# Recognition of an Acidobacteriota HTH protein by a helical minibinder

The surface this binder covers has two chemical characters. One part is helical, with acidic side chains set around a patch of leucine, methionine and isoleucine. The other, near the end of the chain, is rich in arginine and lysine. Both belong to a DNA binding HTH (helix-turn-helix) domain-containing protein from Acidobacteriota, and the sequence used here may represent just one domain.

Target sequence: MQMRARLEALIDEMLDGQIMLDEALAEFEKLYIQKALSRHKDHLSRTANILGIHRNTLSKRVSTYRKQETPVRPAKRSGRKYLKKD

The minibinder has 94 residues and meets the target with three helices.

Starting binder sequence: SLEEEYRILERFREEMERLLERADRRVDRAVREGGSPRETIEFLNELRRESRSAIRSYLRRVSNKSTRQQGISARLELTQIILEYIELFEEMLQ

All structures here are models, and every effect on binding is a prediction drawn from them, not a measurement. Each variant makes one or two swaps in the template, meaning the best design so far, and is compared with it.

## 1. L88M

Binder Leu88, late in helix 3, only grazes target Tyr82. Replacing it with methionine is predicted to impair binding, and the template is kept. The variant cannot be placed reliably on the target, so its contacts offer no explanation.

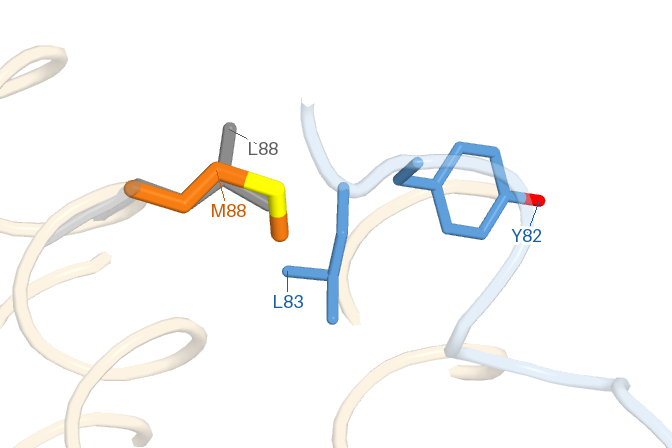
L88M near target Tyr82 and Leu83, with the variant laid onto the template's pose, the old side chain gray, the new one orange and target residues blue. Throughout, dashed lines are the polar contacts of just the one model drawn; only those that persist from model to model count as bonds in the text.

## 2. Q80V

Gln80, on binder helix 3, has no lasting contact with the target. A valine here is predicted to boost binding, and this variant becomes the template.

Val80 lightly brushes target Leu10. Elsewhere, binder Arg52 gains a salt bridge to target Glu13, binder Thr79 settles against that same glutamate, and binder Ile55 meets target Gly17. A compact nonpolar side chain probably suits the neighboring leucine better than a long amide, letting the helices fit more closely.

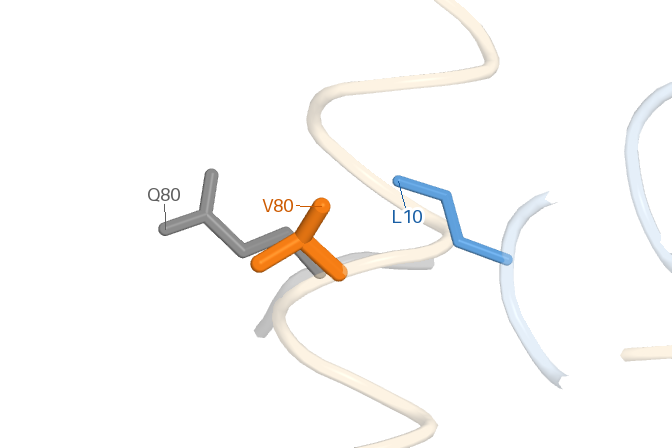
Q80V beside target Leu10.

## 3. L76V

This swap shortens binder Leu76, which rests against target Leu10 and Glu27. Predicted binding is essentially unchanged, and the swap is not adopted.

Val76 keeps only the contact with target Glu27, and binder Arg52 loses its bridge to target Glu13. New packing of binder Asp24 against target Arg77, and of binder Ile72 against target Glu27, may compensate.

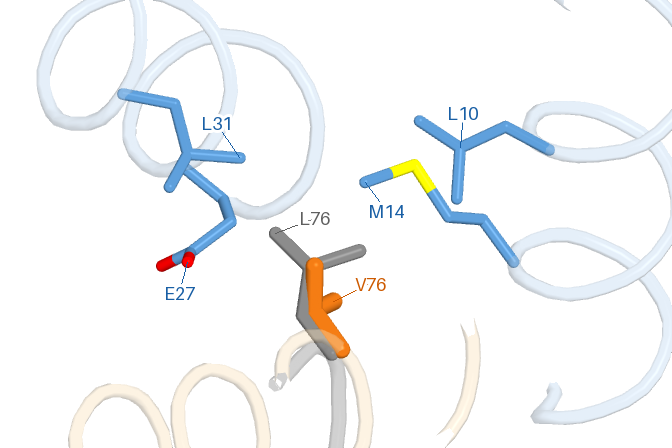
L76V among target Leu10, Met14, Glu27 and Leu31.

## 4. R32W and R75T

Binder Arg32, on helix 1, lies near the like charge of target Lys81. Binder Arg75, on helix 3, holds target Glu13 by a salt bridge and a backbone hydrogen bond. The calculation neither favors nor disfavors replacing both, so the template stands.

Neither new residue engages the target steadily. Binder Val27 reaches target Tyr82, while binder Asp24 and Asp28 lose their packing with target Arg80 and Ser78, respectively. Relief of a repulsion may offset the loss of an attraction, though the pair cannot be disentangled.

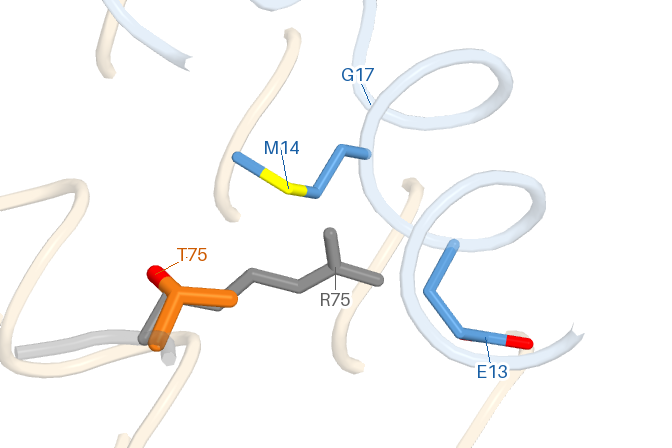
R75T with target Glu13, Met14 and Gly17.

## 5. Q70M and T79S

On binder helix 3, Gln70 lies against target Gln68 and Thr79 against target Glu13. Together the swaps are expected to help binding, and both enter the template.

Met70 keeps its predecessor's partner. Ser79 stays against target Glu13 and adds a hydrogen bond to it, while binder Arg52 gives up its bridge there. Without threonine's methyl group, the hydroxyl may turn more freely toward the carboxylate, but the methionine could contribute too.

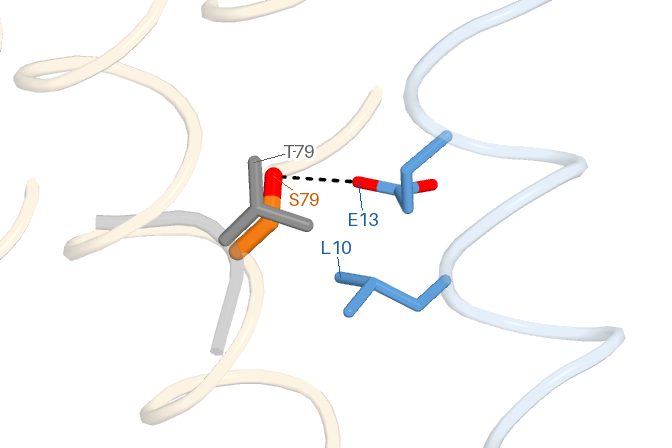
T79S with target Leu10 and Glu13.

## 6. Q69H and L83S

Binder Gln69 hydrogen-bonds to target Glu27 and to the backbone of target Glu23. Farther along helix 3, binder Leu83 covers target Ala9. This pair is predicted to diminish binding sharply and is dropped.

No dependable bound arrangement emerges. Histidine may fail to reproduce glutamine's bonding geometry, and serine offers little nonpolar surface, but both ideas rest on the template's contacts alone.

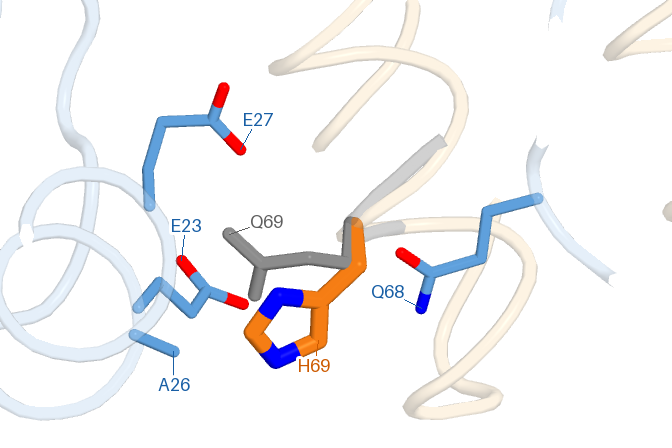
Q69H with target Glu23, Ala26, Glu27 and Gln68.

## 7. D24E and S73R

Asp24, on binder helix 1, forms a salt bridge with target Arg80, and Ser73, on helix 3, hydrogen-bonds to target Glu27. Lengthening both side chains is disfavored by the calculation, leaving the template as it is.

Glu24 pairs with target Arg77 instead and touches target Gly79. Arg73 lies along target Glu27 but approaches the positive charge of target Lys30. Binder Gln69 and Leu76 both lose hold of target Glu27, with Gln69 now leaning on target Glu23. Repulsion, crowding or the exchanged salt bridge could each be responsible.

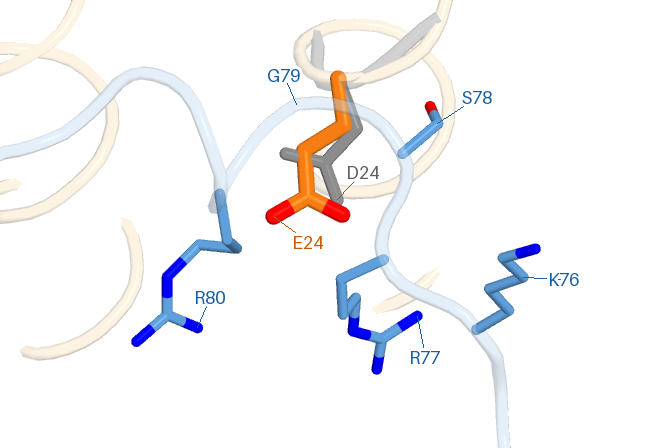
D24E beside the target stretch from Lys76 to Arg80.

## 8. L76V and E84A

Binder Leu76 now contacts target Leu10, Met14 and Glu27, while binder Glu84 rests on target Leu83. Trimming both is predicted to improve binding, and the variant becomes the template.

Val76 retains target Glu27, and Ala84 still meets target Leu83. The binder's own Leu83 gains contact with target Glu13, while binder Gln69 loses its hydrogen bond to target Glu27. Alanine plausibly suits a leucine neighbor better than a carboxylate does. The neutral result for L76V alone fits that reading, but it comes from an earlier template and does not isolate E84A.

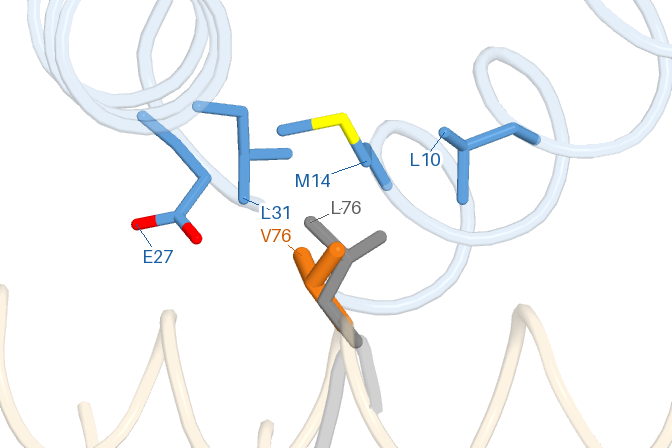
L76V with target Leu10, Met14, Glu27 and Leu31.

## 9. R13M

Arg13, on binder helix 1, hydrogen-bonds to the backbone of target Gln68 and lies against target Thr70. Methionine leaves predicted binding about level and is not carried forward. It preserves the threonine contact without the hydrogen bond, suggesting that this bond adds little.

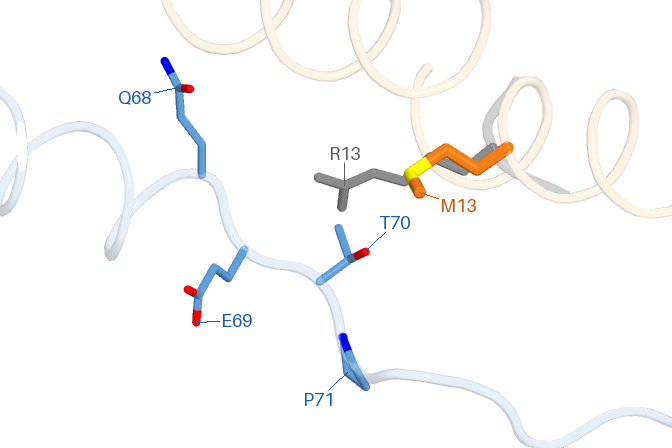
R13M beside target Gln68, Glu69, Thr70 and Pro71.

## 10. D24E and D28Y

Binder Asp24 pairs with target Arg80. A turn away, binder Asp28 bridges to target Lys81 and both touches and hydrogen-bonds to target Tyr82. The double swap is expected to hurt binding and is set aside.

Neither replacement finds a steady partner. Binder Leu20, Val31 and Ala84 also separate from target Arg80, Tyr82 and Leu83, respectively, although binder Tyr6 reaches target Val72. The short aspartates may hold this basic segment where nonpolar neighbors can meet it.

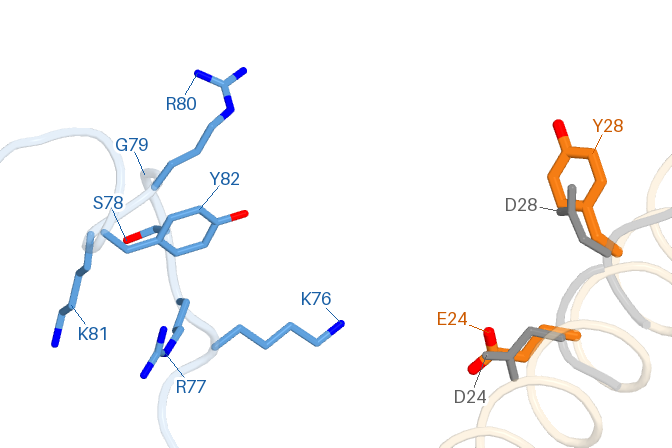
D28Y and D24E along the target stretch from Lys76 to Tyr82.

## 11. R25F and Q69F

Arg25, on binder helix 1, has no regular partner on the target, whereas binder Gln69 bonds to the backbone of target Glu23. The calculation strongly disfavors the pair of phenylalanines, and neither is kept.

Phe25 remains unengaged. Phe69 meets target Ala26, but its ring cannot supply the hydrogen bond. Binder Leu20 and Asp24 lose their interactions with target Arg80, as does binder Asp28 with target Lys81 in the case of its salt bridge. The damage may therefore arise on either helix.

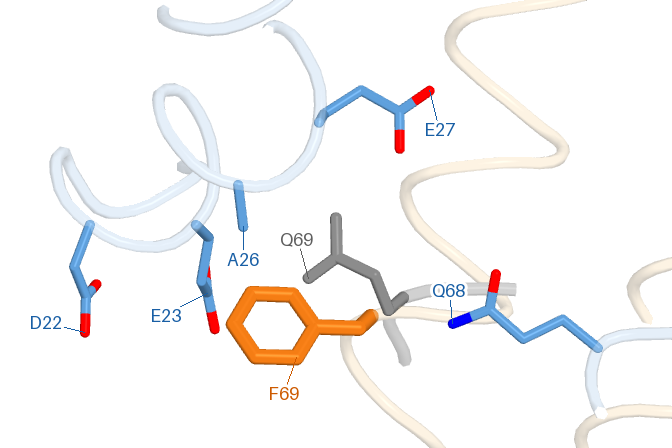
Q69F with target Asp22, Glu23, Ala26, Glu27 and Gln68.

## 12. E17V

Glu17, on binder helix 1, makes a salt bridge with target Arg77. With valine in its place, binding is expected to stay much the same, and the template is unchanged. Val17 makes no persistent contact. The lost ion pair involves a target loop and may be worth little once flexibility and competition from water are considered.

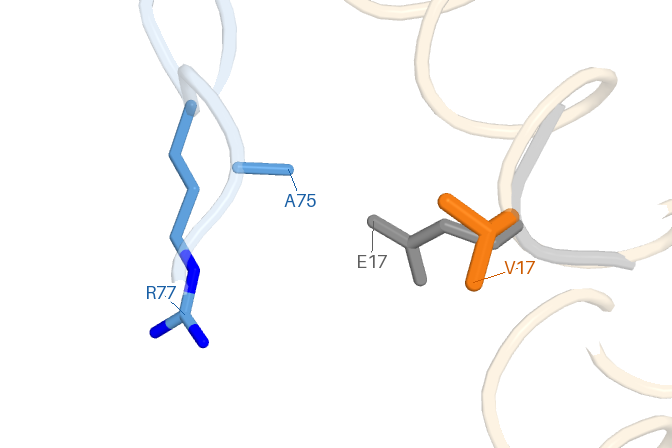
E17V near target Ala75 and Arg77.

## 13. E21Y

Binder Glu21, one turn farther along, has no stable contact with the target. Tyrosine makes no appreciable difference to predicted binding and is not retained. It finds no partner either, so the position probably lies outside the working interface.

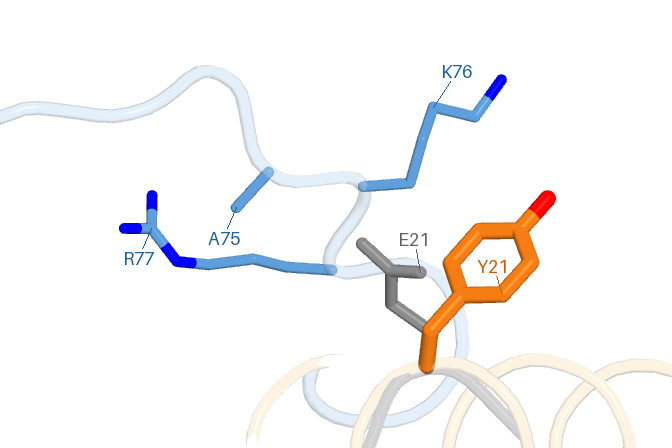
E21Y near target Ala75, Lys76 and Arg77.

## 14. R48T

From binder helix 2, Arg48 forms a salt bridge with target Glu13. The swap to threonine is predicted to diminish binding, so arginine stays.

Thr48 scarcely reaches the glutamate, and binder Ser79 loses both its hydrogen bond and its packing there. Binder Arg52 takes up a bridge to target Glu13, and binder Leu83 meets target Leu10, without making up the difference. Arg48 seems both to balance the glutamate's charge and to position it for Ser79.

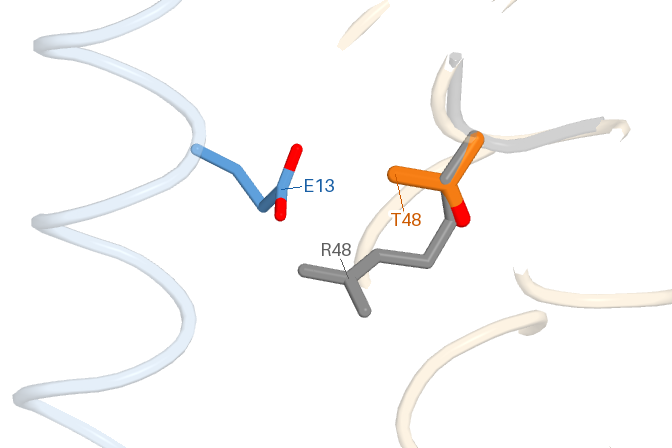
R48T beside target Glu13.

## 15. R48A and Q69R

This variant alters binder Arg48, the partner of target Glu13, along with binder Gln69, which bonds to the backbone of target Glu23. It is predicted to impair binding severely and is discarded.

Ala48 hardly contacts target Glu13, and Arg69 only skims target Ala26, Glu27 and Gln68. Again binder Ser79 loses its hydrogen bond and binder Leu83 meets target Leu10. The larger penalty than with R48T could reflect the missing glutamine, though alanine and threonine need not cost the same.

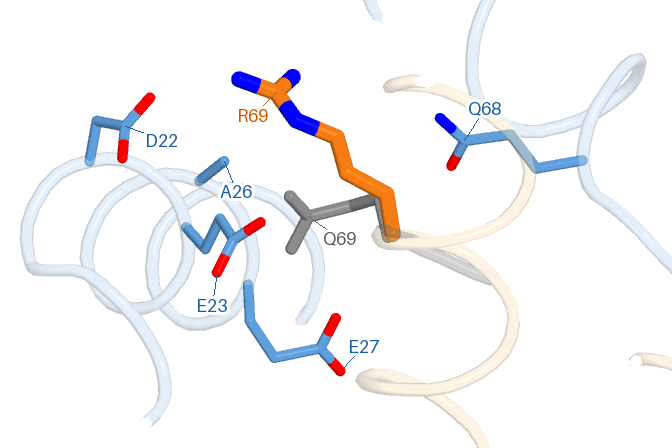
Q69R with target Asp22, Glu23, Ala26, Glu27 and Gln68.

## 16. R56E and L83K

Arg56, on binder helix 2, hydrogen-bonds to the backbone of target Asp16 and lies across target Gly17 and Gln18. Binder Leu83 contacts target Ala9 and Glu13. These swaps are expected to hurt binding greatly, and the template remains.

Glu56 touches only target Gly17, and Lys83 has no steady partner. Binder Ile55, Ser79 and Val80 lose their packing against target Gly17, Glu13 and Leu10, respectively. Likely causes are a carboxylate that cannot donate the backbone hydrogen bond and a charge placed where nonpolar surface fits.

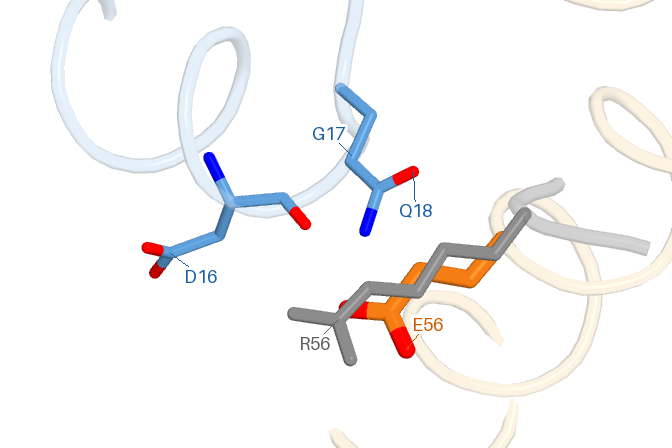
R56E with target Asp16, Gly17 and Gln18.

## 17. E17D and R68Y

Binder Glu17 pairs with target Arg77, and binder Arg68, on helix 3, with target Glu23. The combination is heavily disfavored by the calculation and is not adopted.

The model yields no trustworthy complex to inspect. Because position 17 tolerates valine, suspicion falls on the loss of Arg68, although that swap is never tested alone.

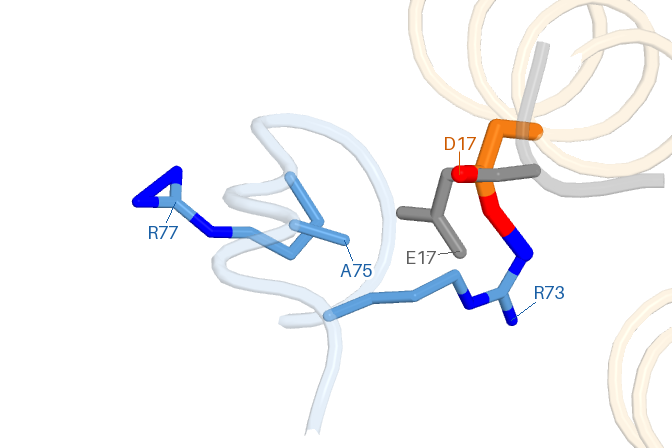
E17D near target Arg73, Ala75 and Arg77.

## The resulting design

The best design is variant 8, which carries Q70M, L76V, T79S, Q80V and E84A, all on helix 3. Together they are predicted to improve binding greatly over the start, and the interface is modeled with confidence.

Final binder sequence: SLEEEYRILERFREEMERLLERADRRVDRAVREGGSPRETIEFLNELRRESRSAIRSYLRRVSNKSTRQMGISARVELSVIILAYIELFEEMLQ

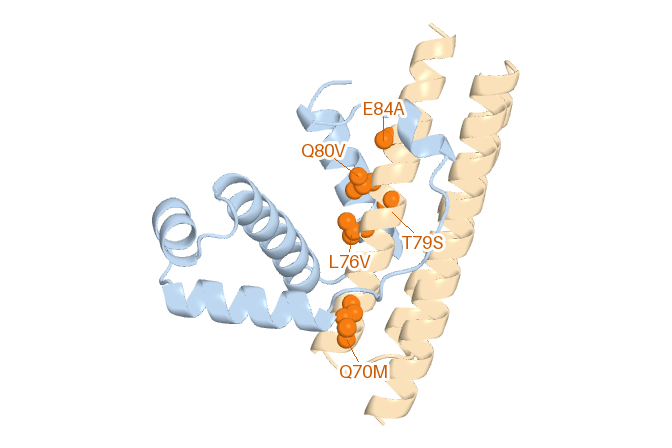
The final complex, with the target pale blue, the binder pale orange and side chains that differ from the start shown as orange spheres.

## What this target wants from a binder

Along binder helix 3, the predictions favor compact side chains. Valine at 80, facing target Leu10, is the clearest case. Ser79 with Met70, and Ala84 with Val76, are favored as pairs. Binder Leu83 appears worth keeping over target Ala9, since both variants that make it polar fare much worse, each alongside another swap.

Around the target's acidic helical surface, the predictions favor positive charges and hydrogen-bond donors. Binder Arg48 opposite target Glu13 has direct support. Paired swaps also argue for binder Arg56 at the backbone of target Asp16, and for binder Arg68 and Gln69 at target Glu23. Opposite target Arg80, Lys81 and Tyr82, they argue for short acids at binder positions 24 and 28. Binder positions 13, 17 and 21 tolerate the single swaps tried.

The models caution against shortening binder Arg48 and, less directly, against rings or arginine at binder position 69, an acid at 56, longer side chains at 24 and 28, and a positive charge at 73 beside target Lys30.